# Designing an antibody against a PD(D/E)XK endonuclease domain-containing protein

Our target is a PD(D/E)XK endonuclease domain-containing protein from Alphaproteobacteria: MKYYNRGIVAHLTAAIDLLDDDHLLFENIQGQGPIDIVRINIKTGEVELYDVKCDDDKRHRKRYSSEIQKKLGVKNYYVNLHKRTKRVEGKVEKL

We start from this antibody Fv, numbered sequentially along its heavy (H:) and light (L:) chains, leaving target residues unprefixed: VH: QVQLKQSDAELVKPGASVKISCKASGYLFEYQFIHWVKQKPEQGLDWIGYIILILDEIKYNEKFKDKVTLTADKSSSTASMHLNSLTSEDSAVYFCKRLINSRFYWGQGTTLTVSS VL: DILMTQSHKFMSTSVGDRVSITCKASQDVESYVAWYQQKPGRSPKVLIYSASKRHTGVPDRFTGSGSGTDFTLTISNVQSEDLTDYFCQQYYNLRSTFGVGTKLELK

Predicted starting complex, target first:
């Protein structure tokens, strides 16, 4: 896969994982800004904010959120496309 | 920042109408459920209703449906609650609130006093 | 509507004591319960969300427990600043409902 499409594929992978019957997603696939996915729980009214990053190497990476991402409480959703894993809030899981 | 700032306290006469506003700073105003809650002294909190622009949806507690009209304006990031035909029973503190990433945000409250 | 019942409007305690405030939901709300502290003239301050999770900056003497219909806020080592009002809220659905509150007073 060409590297300029990895971000888009990571985003779509995260969106599929985050979608279920209780949630709506609003997506900023190729746009700009601190938030890639807005996830709305239509049962409880909770809004979750995600920034999706491709983490497609075998090393752990720490990344610092921007100041606005920290203030908004944006969650980093890391996707490793080779391993088919996600890392959210430090927890690694299979996709 | 993600904060809710409400309009100042109001002193109004019976039979009048009033508008209480709630300005949400930051991103995402249209994606949020903005709830309104009434609190009288020595009484519990009453949920009034919510508005959410992205879903084009407004819901009212049946108790308040003839008293309250909720509106919201994306360009100013402001939700408003209109109360009509005011009586002394409407004297209370009114809050707006929202829930983002398990963080509960409340406005500072707007005290409404209805007095002749 | 889902009723949230706090059985005690007032509870007496002493500084240093352990007190538990209960809240019962009229139907299963899973763990979608929050606990609030409210001082006179102030907005409610969230202490606990998801029944048992402390909100940011809340001292560890505040703990929440329960699921389904029975929920408890426990305050260990009560401080003088804790002598105020506490209420629960369900957020299982968008039509939020609240307990009437429990005022914690000095014995």
């Amino acid at each position: 896969m060409k590297y300029y499409n990895r971000g888009i594929v990571a985003h779509l992978t995260a969106a599929i994982d985050l979608l279920d019957d209780d949630h709506l997603l609003f997506e900023n696939i190729q746009g700009q800004g601190p938030i890639d996915i807005v996830r709305i729980n239509i049962k409880t009214g909770e809004v979750e904010l995600y920034d999706v990053k491709c983490d497609d190497d075998k090393r752990h990476r720490k990344r610092y959120s921007s100041e606005i991402q920290k203030k908004l409480g944006v969650k980093n959703y890391y996707v490793n496309l080779h391993k088919r894993t996600k890392r959210v809030e430090g927890k690694v899981e299979k996709l | 920042q993600v904060q809710l700032k409400q309009s100042d306290a109001e002193l109004v006469k019976p039979g009048a109408s009033v508008k209480i506003s709630c300005k949400a700073s930051g991103y995402l105003f249209e994606y949020q459920f903005i709830h309104w809650v009434k609190q009288k002294p020595e009484q519990g909190l009453d949920w009034i209703g919510y508005i959410i622009l992205i879903l084009d949806e407004i819901k009212y507690n049946e108790k308040f449906k003839d008293k309250v009209t909720l509106t919201a304006d994306k360009s100013s990031s402001t939700a408003s609650m209109h109360l009509n035909s005011l009586t002394s029973e409407d004297s209370a503190v009114y809050f707006c609130k929202r829930l983002i990433n398990s963080r509960f945000y409340w406005g500072q409250g707007t005290t409404l006093t209805v007095s002749s | 509507d889902i009723l949230m019942t706090q059985s005690h409007k007032f509870m007496s305690t002493s500084v240093g004591d352990r007190v538990s405030i209960t809240c019962k939901a009229s139907q299963d709300v899973e763990s979608y319960v929050a606990w609030y502290q409210q001082k006179p003239g102030r907005s409610p301050k969230v202490l606990i969300y998801s029944a048992s999770k402390r909100h940011t900056g809340v001292p560890d003497r505040f703990t929440g427990s329960g699921s389904g219909t029975d929920f408890t806020l426990t305050i260990s080592n009560v401080q003088s600043e804790d002598l105020t009002d506490y209420f629960c809220q369900q957020y299982y659905n968008l039509r939020s409902t609240f307990g009437v509150g429990t005022k914690l007073e000095l014995k």

Every structure and binding change here is computed, not measured.

## Round 1

The H:L99→F + H:I100→F variant outperforms the starting design in predicted binding. In CDR-H3, H:F99 keeps the backbone hydrogen bond to V47 and extends its contact from E46 to T44 and G45. H:F100 adds V47 and G73 to L49. The broader rings probably cover this surface better, though we cannot divide the credit. This becomes our template.

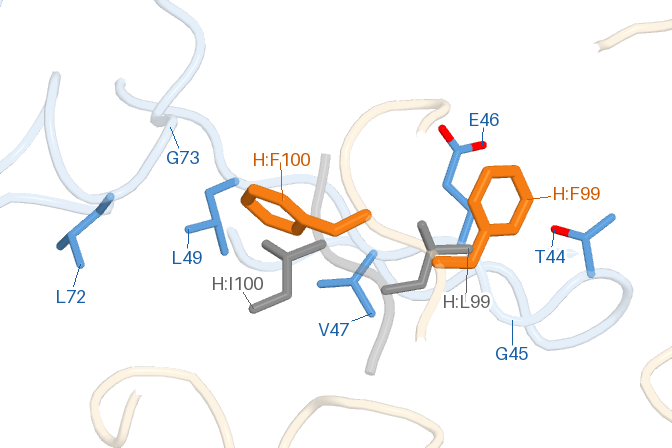
H:L99→F + H:I100→F beside T44, G45, V47 and L49, with old side chains gray, new ones orange and target residues blue. Only one of the repeated predictions is pictured each time, with dashes for its possible hydrogen bonds; the text follows the consensus of the predictions, so the two can differ.

## Round 2

The H:F99→I + H:N101→Y variant loses much of its predicted affinity. H:Y101 gains contacts with E48, L49 and K75, but H:I99 gives up T44, G45 and the backbone bond to V47. That retreat may outweigh the tyrosine's gains.

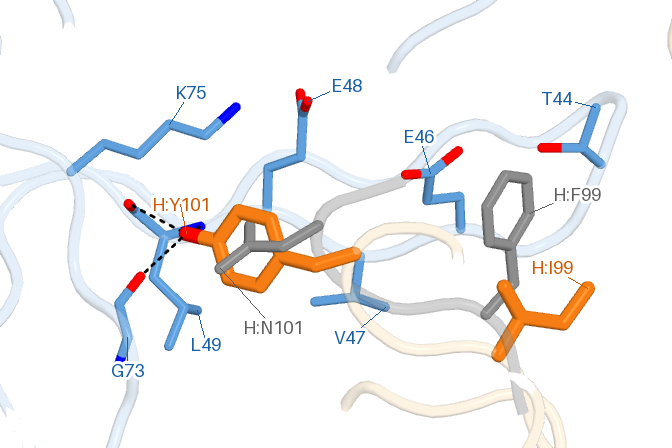
H:F99→I + H:N101→Y near E46, V47, E48 and K75.

## Round 3

From what the model says, L:Y32→F + L:L94→E likely diminishes binding sharply. In the template, both positions touch T44, and L:L94 also shares a backbone hydrogen bond with K43. The variant cannot be placed reliably, so we can only suspect the missing hydroxyl or the added charge.

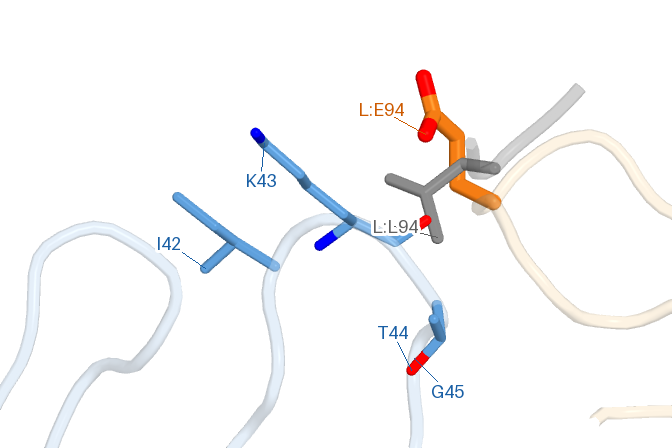
L:L94→E beside K43 and T44.

## Round 4

Now H:L28→F + H:Y31→F: predicted binding stays about level. In CDR-H1, H:F28 reaches I35 and V38 as well as L49, without evident reward. H:F31 keeps the tyrosine's hydrophobic partners, F26, V38 and I40, suggesting the hydroxyl is dispensable. We keep the template.

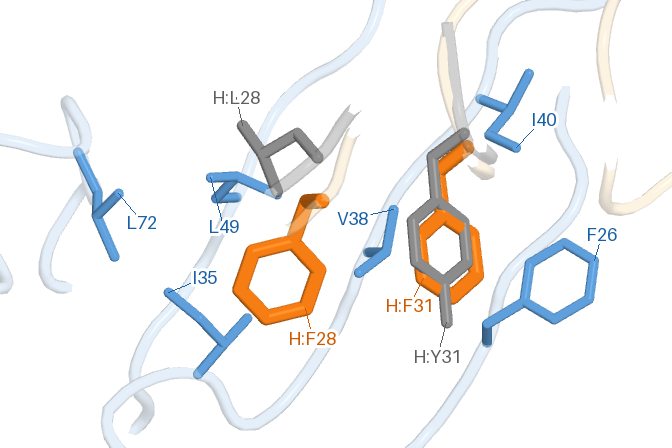
H:L28→F + H:Y31→F among F26, I35, V38, I40 and L49.

## Round 5

The H:Y27→H + L:Y32→H variant is expected to leave the antibody about as able to bind. The tyrosines rest against L72 and T44 respectively, while the smaller histidines only graze them. Apparently neither contact needs to be snug. The template stands.

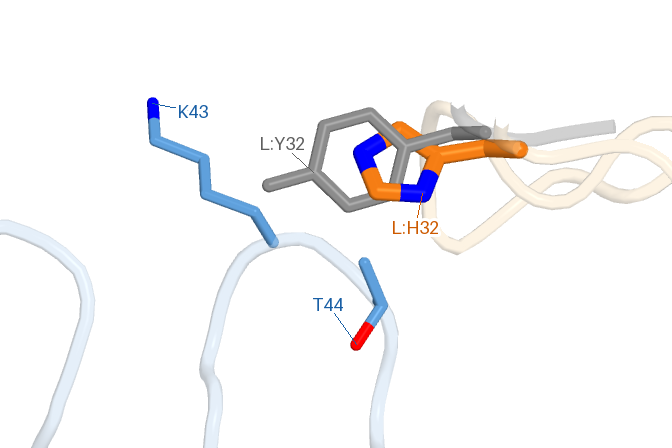
L:Y32→H next to K43 and T44.

## Round 6

For predicted binding, H:L55→R + H:S102→T + L:L94→Y is very harmful. Originally, H:L55 touches L24, H:S102 hydrogen-bonds to E46, and L:L94 holds K43 and T44. No dependable complex emerges. Charge beside a leucine, or crowding at the other sites, could be responsible.

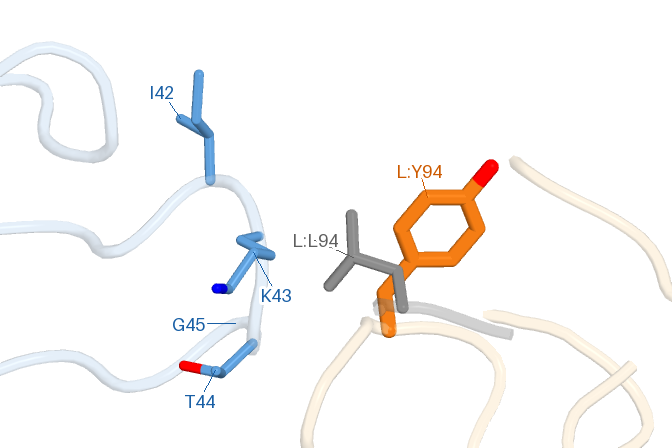
L:L94→Y beside the target's I42 to G45 stretch.

## Round 7

The H:Y31→L + H:F99→Y variant falls far short of the template in predicted binding. We remove the ring facing F26, V38 and I40, and add a hydroxyl to the ring over T44, G45 and E46. Either might disturb the fit, but the modelled arrangement is too uncertain to tell.

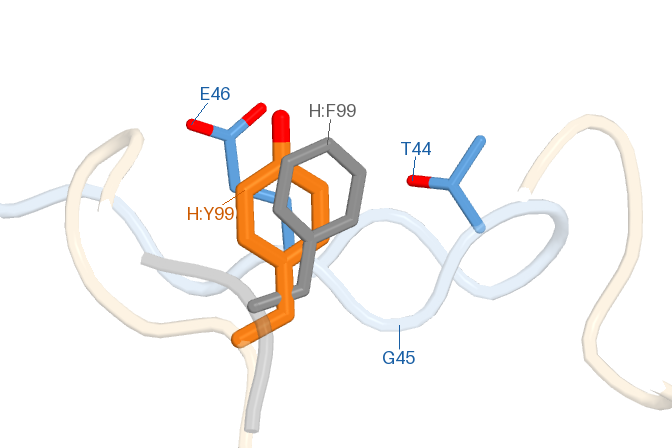
H:F99→Y beside T44, G45 and E46.

## Round 8

The H:Y27→W + L:E30→K + L:L94→V variant loses predicted affinity. H:W27 adds P34 and I35, while L:V94 keeps its backbone bond but packs less against K43. In CDR-L1, reversing the charge of L:E30 removes its salt bridge to K43, a plausible cost.

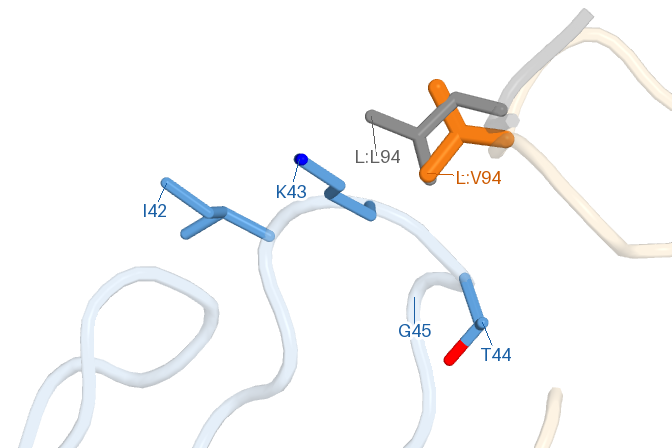
L:L94→V beside K43 and T44.

## Round 9

According to the model, H:F99→S + L:Y32→R likely weakens binding greatly. L:R32 keeps T44 and gains a salt bridge to E46. But little H:S99 merely brushes G45 and V47, and the backbone bonds from H:99 to V47 and H:S102 to E46 disappear. The new charge pair seemingly cannot compensate.

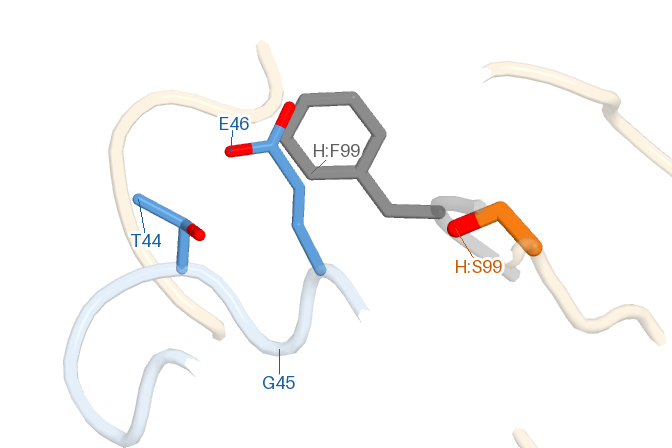
H:F99→S against T44, G45 and E46.

## Round 10

With H:I54→G + L:E30→G, predicted binding drops steeply. Glycine strips away the side chains that meet F26, from CDR-H2, and pair with K43. It may also loosen both loops, though we have no trustworthy structure to check.

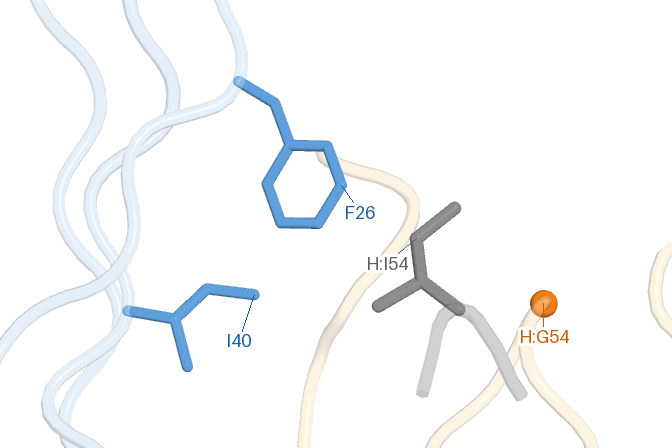
H:I54→G near F26 and I40, with the variant laid onto the earlier design's pose.

## Round 11

The H:F100→I + L:E30→S variant is expected to leave the antibody less able to bind. H:I100 retains V47 and L49 but loses G73, and L:S30 finds no lasting partner. Again the K43 salt bridge goes, although the missing ring may matter too.

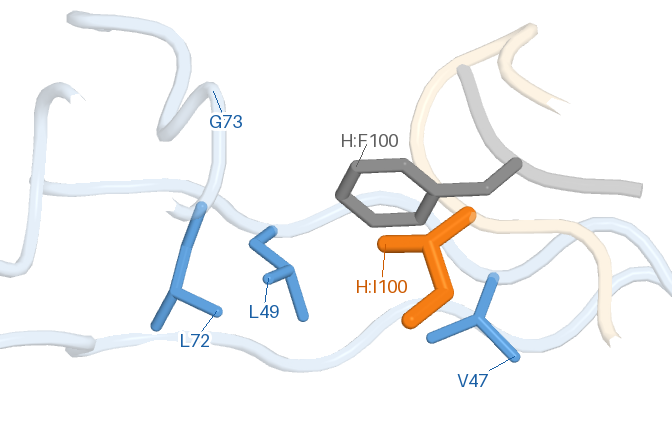
H:F100→I near V47, L49 and G73.

## Round 12

For predicted binding, H:Y27→R + H:L28→V is beneficial. H:R27 keeps L72 and adds P34, perhaps using its long aliphatic stem, while the smaller H:V28 still touches L49. Tryptophan also reached P34 in round 8, so these contacts explain the gain only weakly. We carry both mutations into the template.

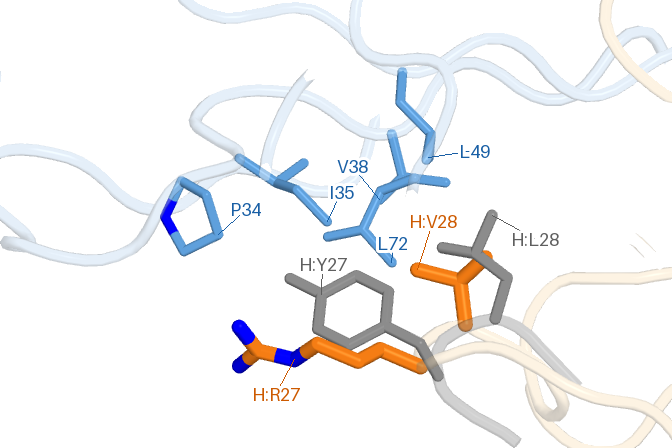
H:Y27→R + H:L28→V near P34, L49 and L72.

## Round 13

The H:I54→W + H:F100→M + L:Y32→L variant badly underperforms the template in predicted binding. H:W54 trades F26 for L24 and I40, and neighbouring H:L55 loses L24, as though crowded out. H:M100 lets go of G73, and L:L32 only skims K43 and T44. Any of these could contribute.

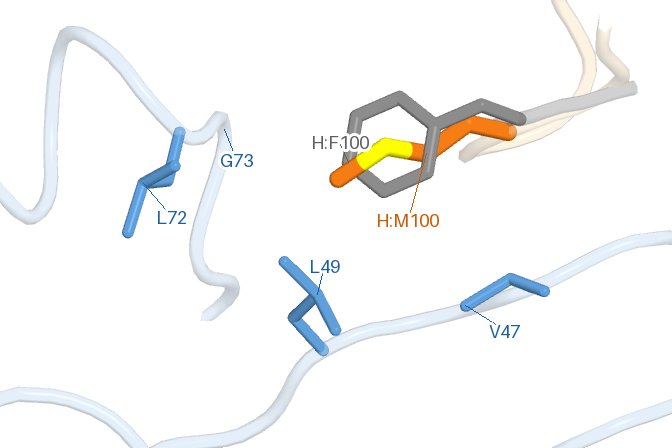
H:F100→M near V47, L49 and G73.

## Round 14

The H:V28→L + L:Y91→Q variant loses a great deal of predicted affinity. H:L28 adds I35 to L49, but in CDR-L3, L:Q91 scarcely reaches T44, where the tyrosine rested. H:F100 also loses G73. Since leucine served in earlier templates, the glutamine is the likelier cause.

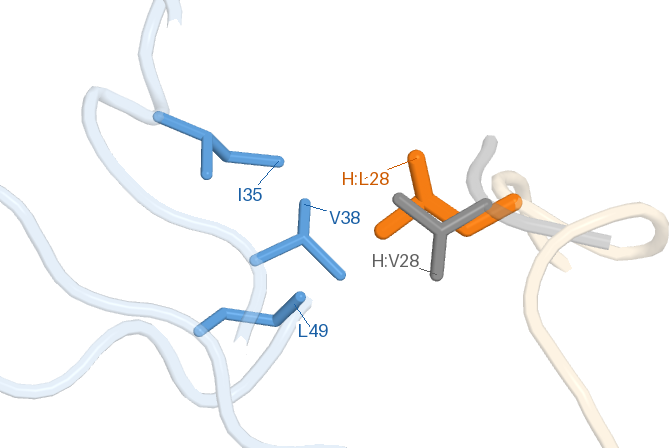
H:V28→L beside I35, V38 and L49.

## Round 15

From what the model says, H:N101→D + H:S102→K + L:Y92→W likely enhances binding. H:D101 keeps the backbone bond to V47 and swaps a hydrogen bond to G73 for a salt bridge with K75. H:K102 gives up serine's side-chain bond to E46, keeps the backbone one, and pairs with E89. L:W92 touches K43, as tyrosine did.

Notice the like charges: H:D101 sits near E46, E48 and E89, and H:K102 near K75. The new salt bridges plausibly outweigh that repulsion, though no mutation is tested alone. All three enter the template.

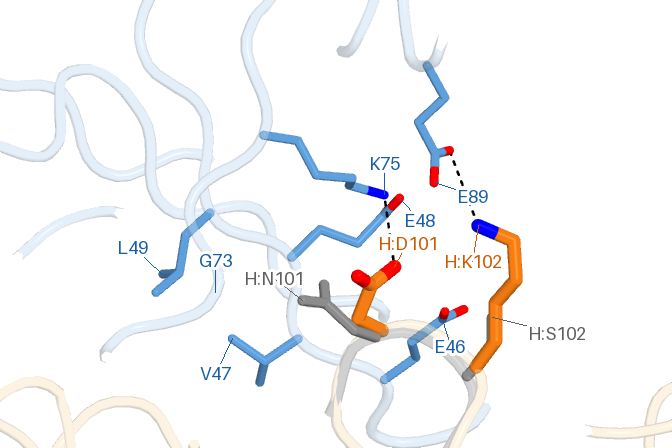
H:N101→D + H:S102→K among E46, E48, K75 and E89.

## Round 16

With H:Y31→H + H:F99→M + L:L94→F, predicted binding falls sharply. H:H31 keeps the same hydrophobic neighbours but is more polar. H:M99 retains its backbone bond yet loses T44 and G45. L:F94 loses T44 and its backbone bond to K43, while H:K102 switches from E89 to E48. A weakened hold on K43 to G45 seems the likeliest explanation.

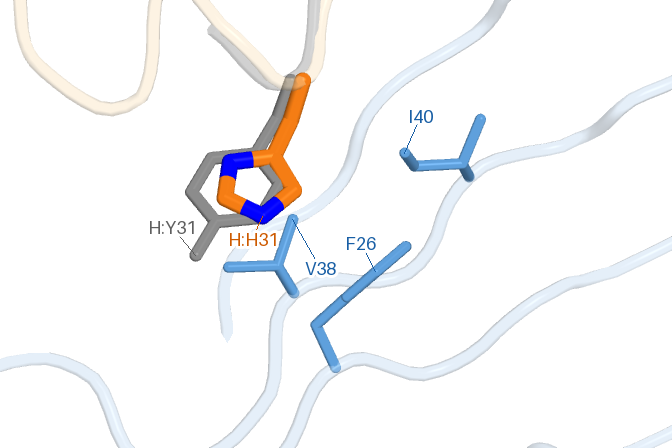
H:Y31→H against F26, V38 and I40.

## What this target wants

Our best design comes from round 15, and is predicted to bind far better than the start: VH: QVQLKQSDAELVKPGASVKISCKASGRVFEYQFIHWVKQKPEQGLDWIGYIILILDEIKYNEKFKDKVTLTADKSSSTASMHLNSLTSEDSAVYFCKRFFDKRFYWGQGTTLTVSS VL: DILMTQSHKFMSTSVGDRVSITCKASQDVESYVAWYQQKPGRSPKVLIYSASKRHTGVPDRFTGSGSGTDFTLTISNVQSEDLTDYFCQQYWNLRSTFGVGTKLELK

It carries H:Y27→R + H:L28→V + H:L99→F + H:I100→F + H:N101→D + H:S102→K + L:Y92→W.

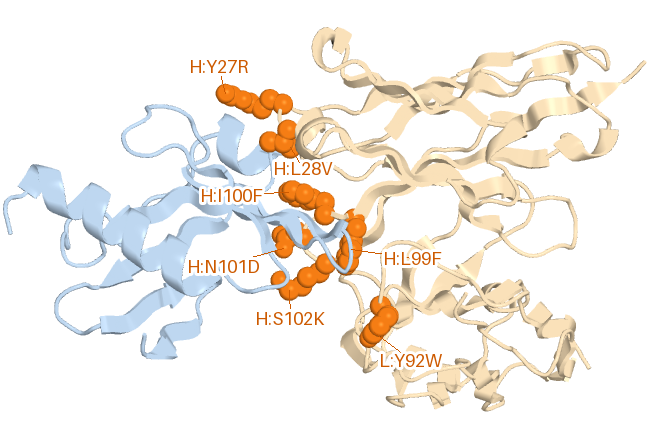
The final complex, with the target pale blue, the antibody pale orange and side chains that differ from the start as orange spheres.

Because mutations always come in groups, our lessons are inferences. The predictions favor CDR-H3 hydrogen-bonded to the backbone of V47, with phenylalanine at H:99 covering T44 to E46 and another at H:100 spanning V47, L49 and G73. Beside them, they favor an acid at H:101 for K75 and a base at H:102 for E89.

For the hydrophobic patch of L24, F26, V38 and I40, they favor tyrosine or phenylalanine at H:31, with H:F33, H:I54 and H:L55 retained. Around K43 and T44, they favor acidic L:E30, aromatic rings at L:91 and L:92, and leucine at L:94. H:27 and H:28 appear more forgiving, with arginine and valine the preferred pair, and L:32 tolerates histidine.

Avoid replacing H:F99 or L:L94, breaking the salt bridge to K43, or drastically resizing H:I54: every variant that does so is predicted to bind worse, even when it gains contacts elsewhere.